# Mutating a minibinder against the acyltransferase LpxA

The target was acyl-[acyl-carrier-protein]--UDP-N-acetylglucosamine O-acyltransferase, or LpxA, which catalyses the first step of bacterial lipid A synthesis. The site ran from a face of strands and loops onto helices rich in arginine.

Target sequence: MDSTAAPAIHPTAIVDPAARVGADVRIGPYSIVGPDVDLGEGVVLHAHVVVGGRTSIGARTQIFPFASIGLPPQDLKFKGEESRLVIGADNVIREHVTMNPGTEGGGLLTQVGDNCLFMVGSHVAHDCRIGNRVILANNATLAGHVVVEDFAILGGLSAVHQFCRIGRHAMIGGMSAVDQDVIPYGLVMGERAHLNGLNLIGLKRRGYDRAAMRALRAAFDALFEDQGTLAERLAEIAAAHGDVPVVRELVDFVRNDASRGLCHPRPEERSQDRRAGRDSAGDAGDEG

Starting binder, with three helices: MDFNDKELDWDLEDGKFTPDEARDLLNLFKFFRDLMQFIDVEPEFREYFLDVGGRFEAAYKRGEITDELFQEQFRALMNMDRRVEALMS

Co-folded model of the target and the binder:
């Protein structure tokens, strides 16, 4: 060992003796670890990281300077109750990221899965449930009780209203404000978010062939038609295409009770799409 | 770099791409173009991605997308998605 090797816990770090610190953990200068924190094997806290509250962090997760993890929610109803923040393995949590534990009203838990990337300045509010392999780009912000399913990507400076669900492989465009549920594989864009289509590359990556993608497209079109009730349209979709797994996933997602309703295509773009779909891509309104 | 991996090609088994598919590729290009403001990719790929996307967008506006250009755009998007995935590995 050379004479300049740093210890695993830098001397300027303040690590409460009650904290659980796993094997091969590294804690950089001026970091603070509270008494109820559990750091898994190989976790890296860079300089100036604060981890507080009842927070557990899974193996090999890295947290960059000035992140604030597990401190009290901004929710004015929070009274200091014993809530948790659970962060999985192999996550990268960049500078200035904030994550809050849960609240009594949300079941006392905020949860983050594995292999996620939280870019600079993003925020995970109380009671969020985030799956695996999710990306929040710079300053993407989740309000309370948001669900983000696996593989979703939230663009920079996007915002998601409380209680919204972001489906598997959905893509949220930069600077978009999302106030309704986004279907799996949905591509959302615009200052007021609307569905702009489907994530075809996500579908290809999950092994769906073009027939399955066309079935999903037909289901998408039928879901947002203005005839019949939602329940009737879902029944017709299930009858016509329910043998296709991604369509079944869509139907199940929509049938799951949600307080926010679905993010819809813009009405005017739907009209233009119908006219263009019968003529050619050139008639789709890009005649500049 | 393997920008021309034809295993990534879009399946045209049942004929030509549709207007909805072309629009989806254009919107996916716009999504990733914006995302690249925050995510670094190698300069050669960045130039390639933006060149293909720019040509695709221009052709889309004129209704002149060929099957070849559609496949090139699809490959560029798949290659970009691979790079985004690698950030989490």
């Amino acid at each position: 060992m050379d004479s300049t090797a740093a210890p695993a816990i830098h001397p300027t770090a303040i690590v409460d003796p009650a904290a659980r610190v796993g094997a091969d953990v590294r804690i950089g200068p001026y970091s603070i670890v509270g008494p109820d924190v559990d750091l898994g094997e190989g976790v890296v806290l860079h300089a100036h990281v604060v981890v507080g509250g009842r927070t557990s962090i899974g193996a090999r997760t890295q947290i960059f300077p000035f992140a604030s993890i597990g401190l009290p929610p901004q929710d004015l109803k929070f009274k200091g109750e014993e809530s948790r923040l659970v962060i999985g393995a192999d996550n990268v949590i960049r500078e200035h990221v904030t994550m809050n534990p849960g609240t009594e009203g949300g079941g006392l838990l905020t949860q983050v899965g594995d292999n996620c990337l939280f870019m600079v300045g993003s925020h995970v509010a109380h009671d969020c449930r985030i799956g695996n392999r999710v990306i929040l780009a710079n300053n993407a912000t989740l309000a309370g009780h948001v669900v983000v399913e696996d593989f979703a990507i939230l663009g920079g400076l996007s915002a998601v209203h409380q209680f919204c669900r972001i489906g598997r492989h959905a893509m949220i465009g930069g600077m978009s404000a999302v106030d309704q549920d986004v279907i799996p594989y949905g591509l959302v864009m615009g200052e007021r978010a609307h569905l702009n289509g489907l994530n075809l590359i996500g579908l290809k990556r999950r092994g769906y062939d073009r027939a399955a993608m066309r079935a999903l497209r037909a289901a998408f079109d039928a879901l947002f038609e203005d005839q019949g009730t939602l329940a009737e349209r879902l029944a017709e979709i299930a009858a016509a295409h329910g043998d296709v797994p991604v369509v079944r996933e869509l139907v199940d997602f929509v049938r799951n009770d949600a307080s926010r309703g679905l993010c819809h295509p813009r009405p005017e773009e739907r009209s233009q799409d119908r006219r263009a779909g019968r003529d050619s891509a050139g008639d789709a309104g890009d005649e500049g | 770099m393997d920008f021309n991996d034809k295993e990534l090609d879009w399946d045209l088994e049942d004929g030509k791409f549709t207007p909805d598919e072309a629009r989806d590729l254009l919107n996916l290009f716009k999504f990733f173009r914006d995302l690249m403001q925050f995510i670094d990719v190698e300069p050669e790929f960045r130039e390639y991605f933006l060149d293909v996307g720019g040509r695709f967008e221009a052709a889309y506006k004129r209704g002149e997308i060929t099957d070849e250009l559609f496949q090139e755009q699809f490959r560029a998007l798949m290659n970009m998605d691979r790079r985004v995935e690698a950030l989490m590995s």

All structures and binding outcomes came from computational prediction, and none was measured experimentally. Below, residues numbered up to 89 are the binder's, and higher numbers are the target's.

## E7F + R23K

Loop residue Glu7 grazed Lys204, while Arg23 in helix 1 sat near the like-charged Arg217. The predicted effect on binding was favorable, making this the best design so far. Phe7 still only grazed Lys204, Lys23 brushed Asn196, and Leu77 gained contact with Ile201. Reduced repulsion may have helped, though neither mutation was tested alone.

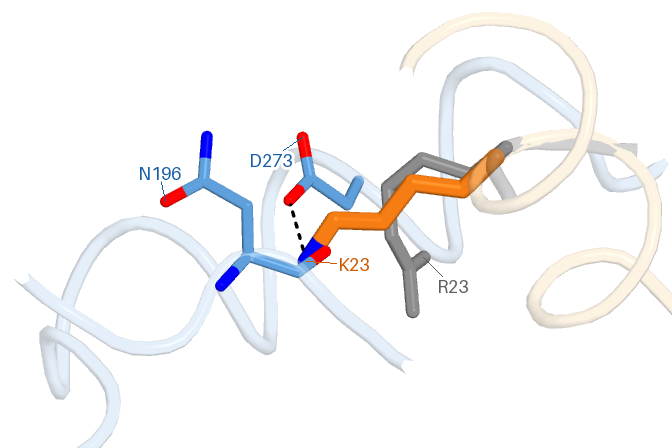
R23K near Asn196 and Asp273, with the old side chain gray, the new one orange and target residues blue. Throughout, dashed lines are the polar contacts of just the one model drawn; some don't hold up in repeat predictions, and the text doesn't count them.

## D24E + F31R

In helix 1, Asp24 bonded to Arg217 and the Leu198 backbone, and Phe31 lay against Ile153, Met171, Ile172, Gly173 and Leu187. Introducing the pair sharply lowered predicted affinity, and it was discarded. The binder had no reliable pose. I suspect the charge forced into that hydrophobic patch, although Glu24 may have contributed.

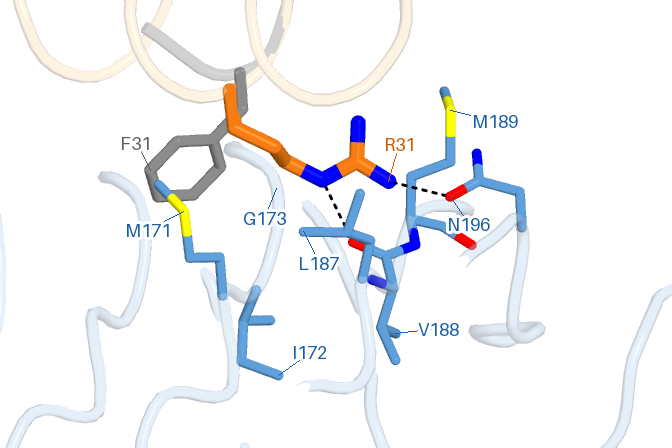
F31R beside Met171, Ile172, Gly173 and Leu187.

## F17W + P19F + D24V + F38Q

Phe17 and Pro19 touched the target's C-terminal tail, Asp24 held Leu198 and Arg217, and Phe38 rested on Asn138 and Gly156. Predicted affinity stayed level, and the mutant was not kept. Trp17 made little contact, Phe19 met the tail, and Gln38 hydrogen-bonded to the Asn138 backbone. Val24 retained only Leu200, but Asp20 now paired with Arg217, perhaps compensating.

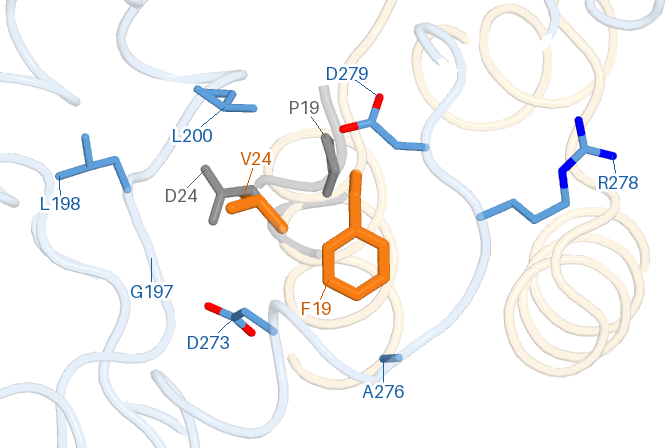
D24V and P19F with Leu198, Leu200, Asp273 and Ala276.

## W10D + D11Q + K23L + F38H

Trp10 lay on Leu200, Arg210 and Met213, Asp11 skimmed Arg210, Lys23 skimmed Asn196, and Phe38 covered Asn138 and Gly156. The computed effect on binding was negligible, so nothing was adopted. Asp10 lost the tryptophan's packing, but Leu12 moved onto Arg210 and Met213, possibly replacing it. Gln11 made a backbone hydrogen bond with Lys204, and His38 added Met119.

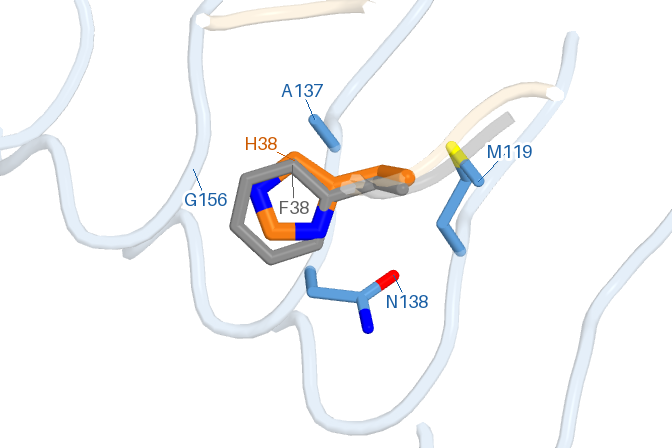
F38H among Met119, Asn138 and Gly156.

## D14N + F74L + L77V + V84A

Asp14 formed salt bridges with Arg210 and Arg214. In helix 3, Phe74 and Leu77 leaned on Ile201, and Val84 grazed Ile135 and Ile153. These mutations lowered predicted affinity and were dropped. Asn14 lost both bridges and Leu74 lost Ile201, although Val77 kept it. Either the missing charge or the thinner packing could be responsible.

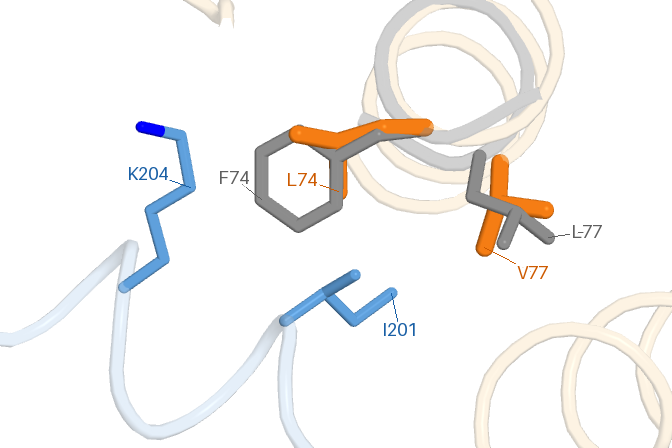
F74L and L77V beside Ile201 and Lys204.

## L12F + D14N + L25W + G63L

Asp14 paired with Arg210 and Arg214, while Leu12, Leu25 and Gly63 only brushed Arg210, Leu200 and Asp279, respectively. Predicted affinity fell far below that of the best design so far, and the set was rejected. No dependable pose emerged. The previous mutant had docked with D14N, so the three bulkier residues may have crowded the interface or disturbed the fold.

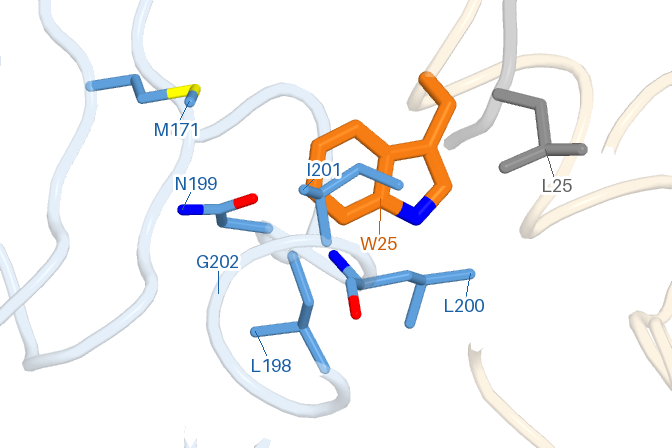
L25W laid onto the earlier design's pose, near Leu198, Leu200 and Ile201.

## L28I

Leu28 in helix 1 nestled against Met171, Leu187 and Asn199. The mutation had essentially no effect on predicted binding and was set aside. Ile28 added Ile201 while Phe31 lost Leu187, apparently an even trade of hydrophobic contacts.

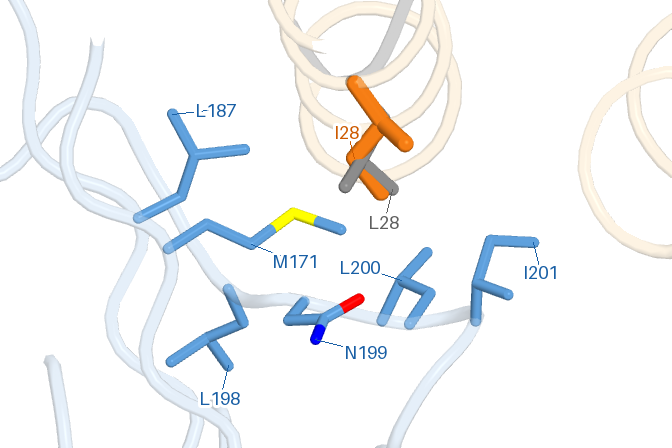
L28I among Met171, Leu187, Asn199 and Ile201.

## N27R

Asn27 touched Leu187 and Met189 and hydrogen-bonded to the Asn196 backbone. Introducing arginine reduced predicted affinity, so asparagine stayed. Arg27 kept the hydrogen bond and gained a salt bridge to Glu269, but left both hydrophobic residues. A long, charged side chain probably fitted this spot poorly.

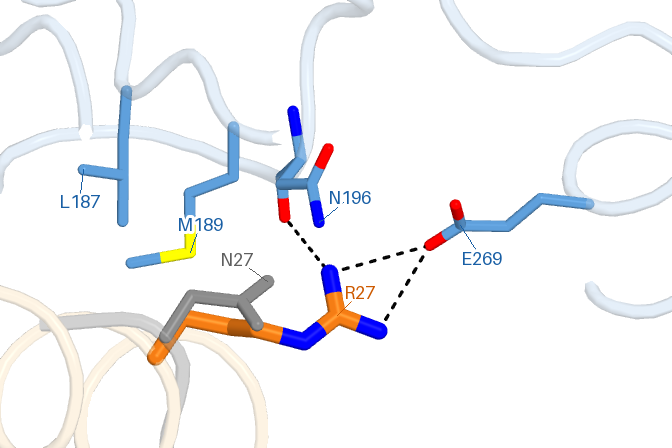
N27R with Leu187, Met189, Asn196 and Glu269.

## K23I

Lys23 made only glancing contact with Asn196. Modelled affinity held steady, and the mutation was not retained. Ile23 had no lasting partner, suggesting that lysine itself supplied little.

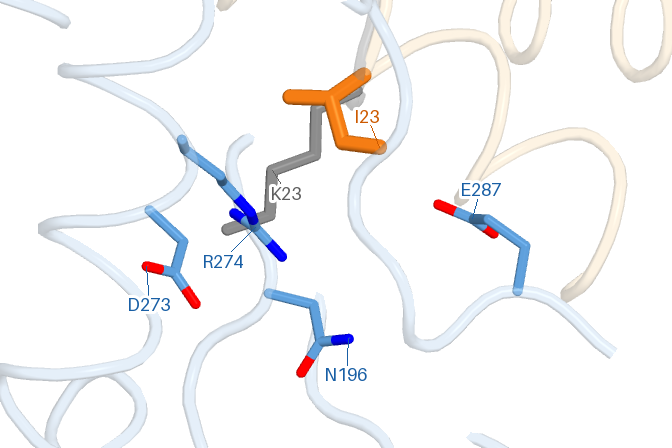
K23I near Asn196, Asp273 and Arg274.

## D20F + F38Y + Y60A + R62P

Asp20 lay against Arg217, and Phe38 against Asn138 and Gly156. In helix 2, Tyr60 touched Ala276 and Arg62 had no steady partner. The predicted effect was neutral, and the mutant was passed over. Phe20 added Asp273, Tyr38 added Met119, and Ala60 and Pro62 made no stable contact. These peripheral exchanges apparently mattered little.

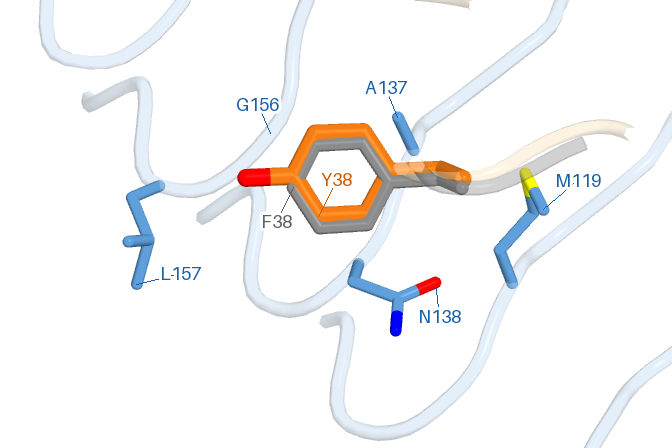
F38Y beside Met119, Asn138 and Gly156.

## D20E + K23E

Asp20 rested on Arg217, with Lys23 grazing Asn196 a turn away. Introducing two glutamates left predicted affinity about the same, and neither was kept. Glu20 scarcely reached Arg217 and Glu23 found no partner, so the extra negative charge seemed to go unused.

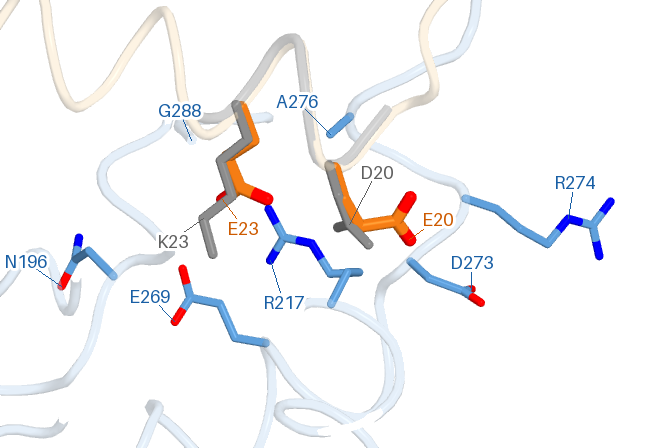
K23E and D20E near Asn196 and Arg217.

## M88T

Met88, at the end of helix 3, lay on Arg133 and Ile135. Predicted affinity improved, and this became the best design so far. Thr88 kept both contacts and hydrogen-bonded to Arg133 through its side chain and backbone. A short residue with a hydroxyl probably secured the helix end better than flexible methionine.

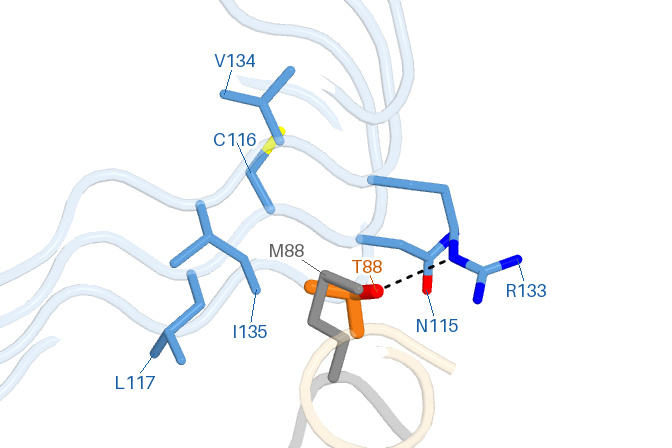
M88T beside Arg133, Val134 and Ile135.

## D11P + R82S + E85A + T88A

Asp11 skimmed Arg210, Arg82 sat against the like-charged Arg205, Glu85 bridged Arg133, Arg205 and Arg206, and Thr88 bonded to Arg133. The computed effect on binding was unfavorable, and the set was abandoned. The pose shifted, and the alanines lost all those bonds. Pro11's backbone bond with Arg210 and Ser82's hydrogen bond to Arg205 apparently could not compensate.

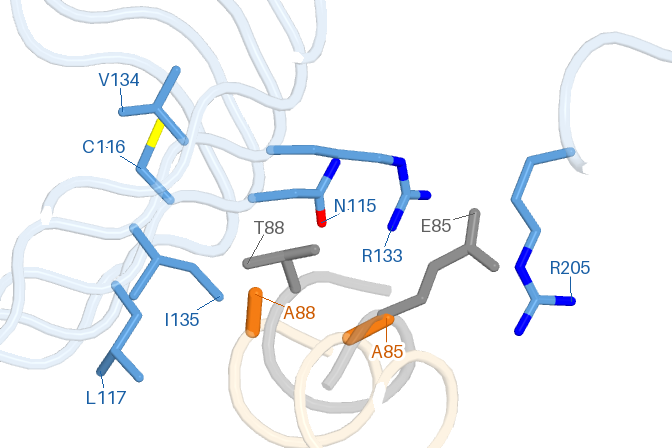
T88A and E85A with Arg133, Ile135 and Arg205.

## N27G + L28I + F38L + D67L

Asn27 contacted Leu187, Met189 and Asn196, Leu28 sat between Met171 and Ile201, and Phe38 covered Met119, Asn138 and Gly156. Asp67 had no steady partner. Together the mutations raised predicted affinity, and all were carried forward. Gly27 barely met the target, Ile28 exchanged Leu187 for Leu200, Leu38 kept only Asn138, and Leu67 remained free. The contacts do not explain the gain, and L28I alone had been neutral.

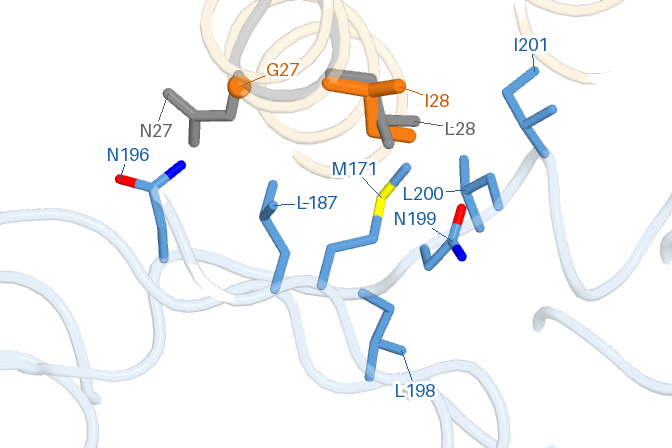
L28I and N27G with Met171, Leu187, Asn196 and Leu200.

## E13D + D20S + K61N + I65V

Glu13, Lys61 and Ile65 lacked steady contacts, while Asp20 touched Arg217 near the like-charged Asp221. Predicted affinity rose, giving a new best design so far. Asp13 formed salt bridges with Arg210 and Arg214, Ser20 kept Arg217 without the repulsion, and Asn61 and Val65 stayed unengaged. Better charge matching was the likely reason, though no mutation was isolated.

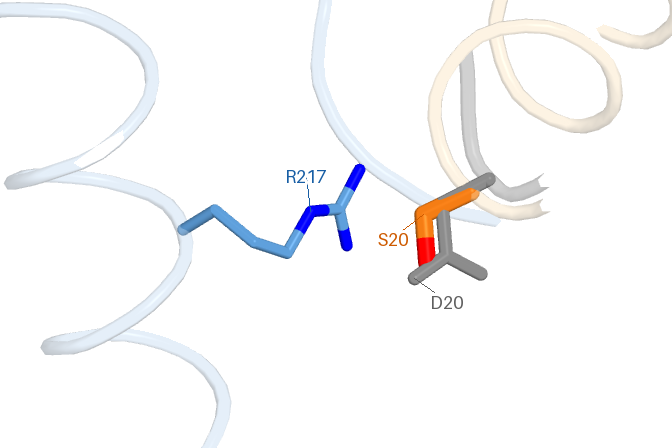
D20S beside Arg217.

## D81F + V84G

Asp81 in helix 3 touched Ile201 and formed a salt bridge with Arg205, while Val84 grazed Ile135 and Ile153. The predicted effect was strongly unfavorable, and both were discarded. Phe81 lay against Ile201, Gly202 and Arg205 but could not pair with the charge, and Gly84 only brushed Ile135. The lost bridge, a helix loosened by glycine, or both could account for it.

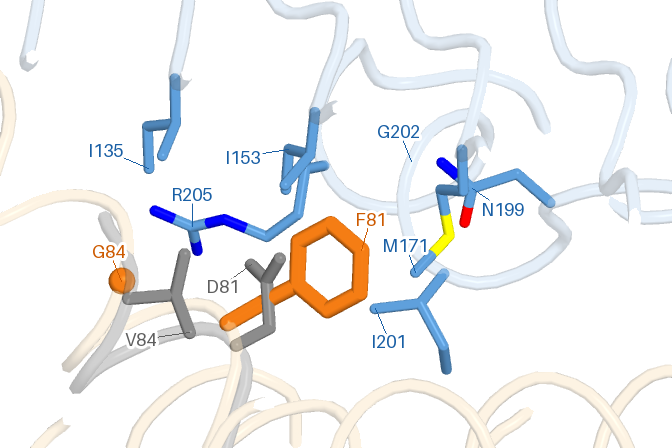
D81F and V84G with Ile135, Ile153, Ile201 and Arg205.

## N61S

Asn61 in helix 2 had no steady target contact. Introducing serine left predicted affinity essentially unchanged, so asparagine remained. Ser61 was equally unengaged, as expected away from the interface.

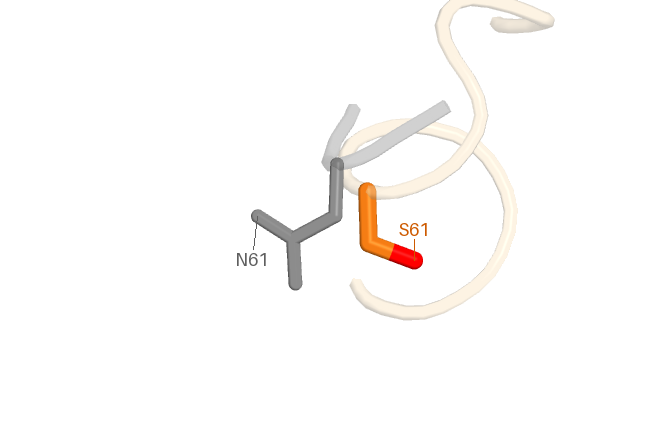
N61S, with no target residue close enough to be drawn.

## The resulting design and what the target wants

The overall best design combined E7F + R23K, M88T, N27G + L28I + F38L + D67L and E13D + D20S + K61N + I65V. Its predicted binding was far better than the starting binder's, with a confidently modelled interface.

Final sequence: MDFNDKFLDWDLDDGKFTPSEAKDLLGIFKFFRDLMQLIDVEPEFREYFLDVGGRFEAAYNRGEVTLELFQEQFRALMNMDRRVEALTS

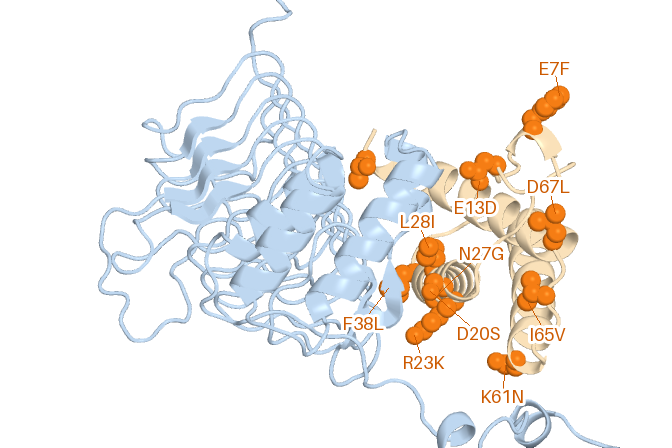
The final complex, with the target pale blue, the binder pale orange and side chains that differ from the start as orange spheres.

The predictions favored a hydrophobic center flanked by acids. Phe31 covered the patch around Met171, leucine or isoleucine fitted position 28, and Phe74, Leu77 and Met78 surrounded Ile201. On one flank, Asp13, Asp14 and Glu21 met Arg210, the aspartates also reaching Arg214. On the other, Asp81 and Glu85 met Arg205, and Glu85 and the small, polar Thr88 held Arg133. Threonine at 88 was the only gain traced to a single mutation.

Positions 20, 23 and 38 accepted varied side chains, and Trp10 and Asp24 were replaceable in mutants where neighbors took up their contacts. The predictions argued against arginine at 27. From combined mutations, and so less certainly, they also disfavored charge at 31, extra bulk at 12, 25 and 63, smaller side chains in helix 3 at 74, 77 and 84, and removing the acids at 14, 81 and 85.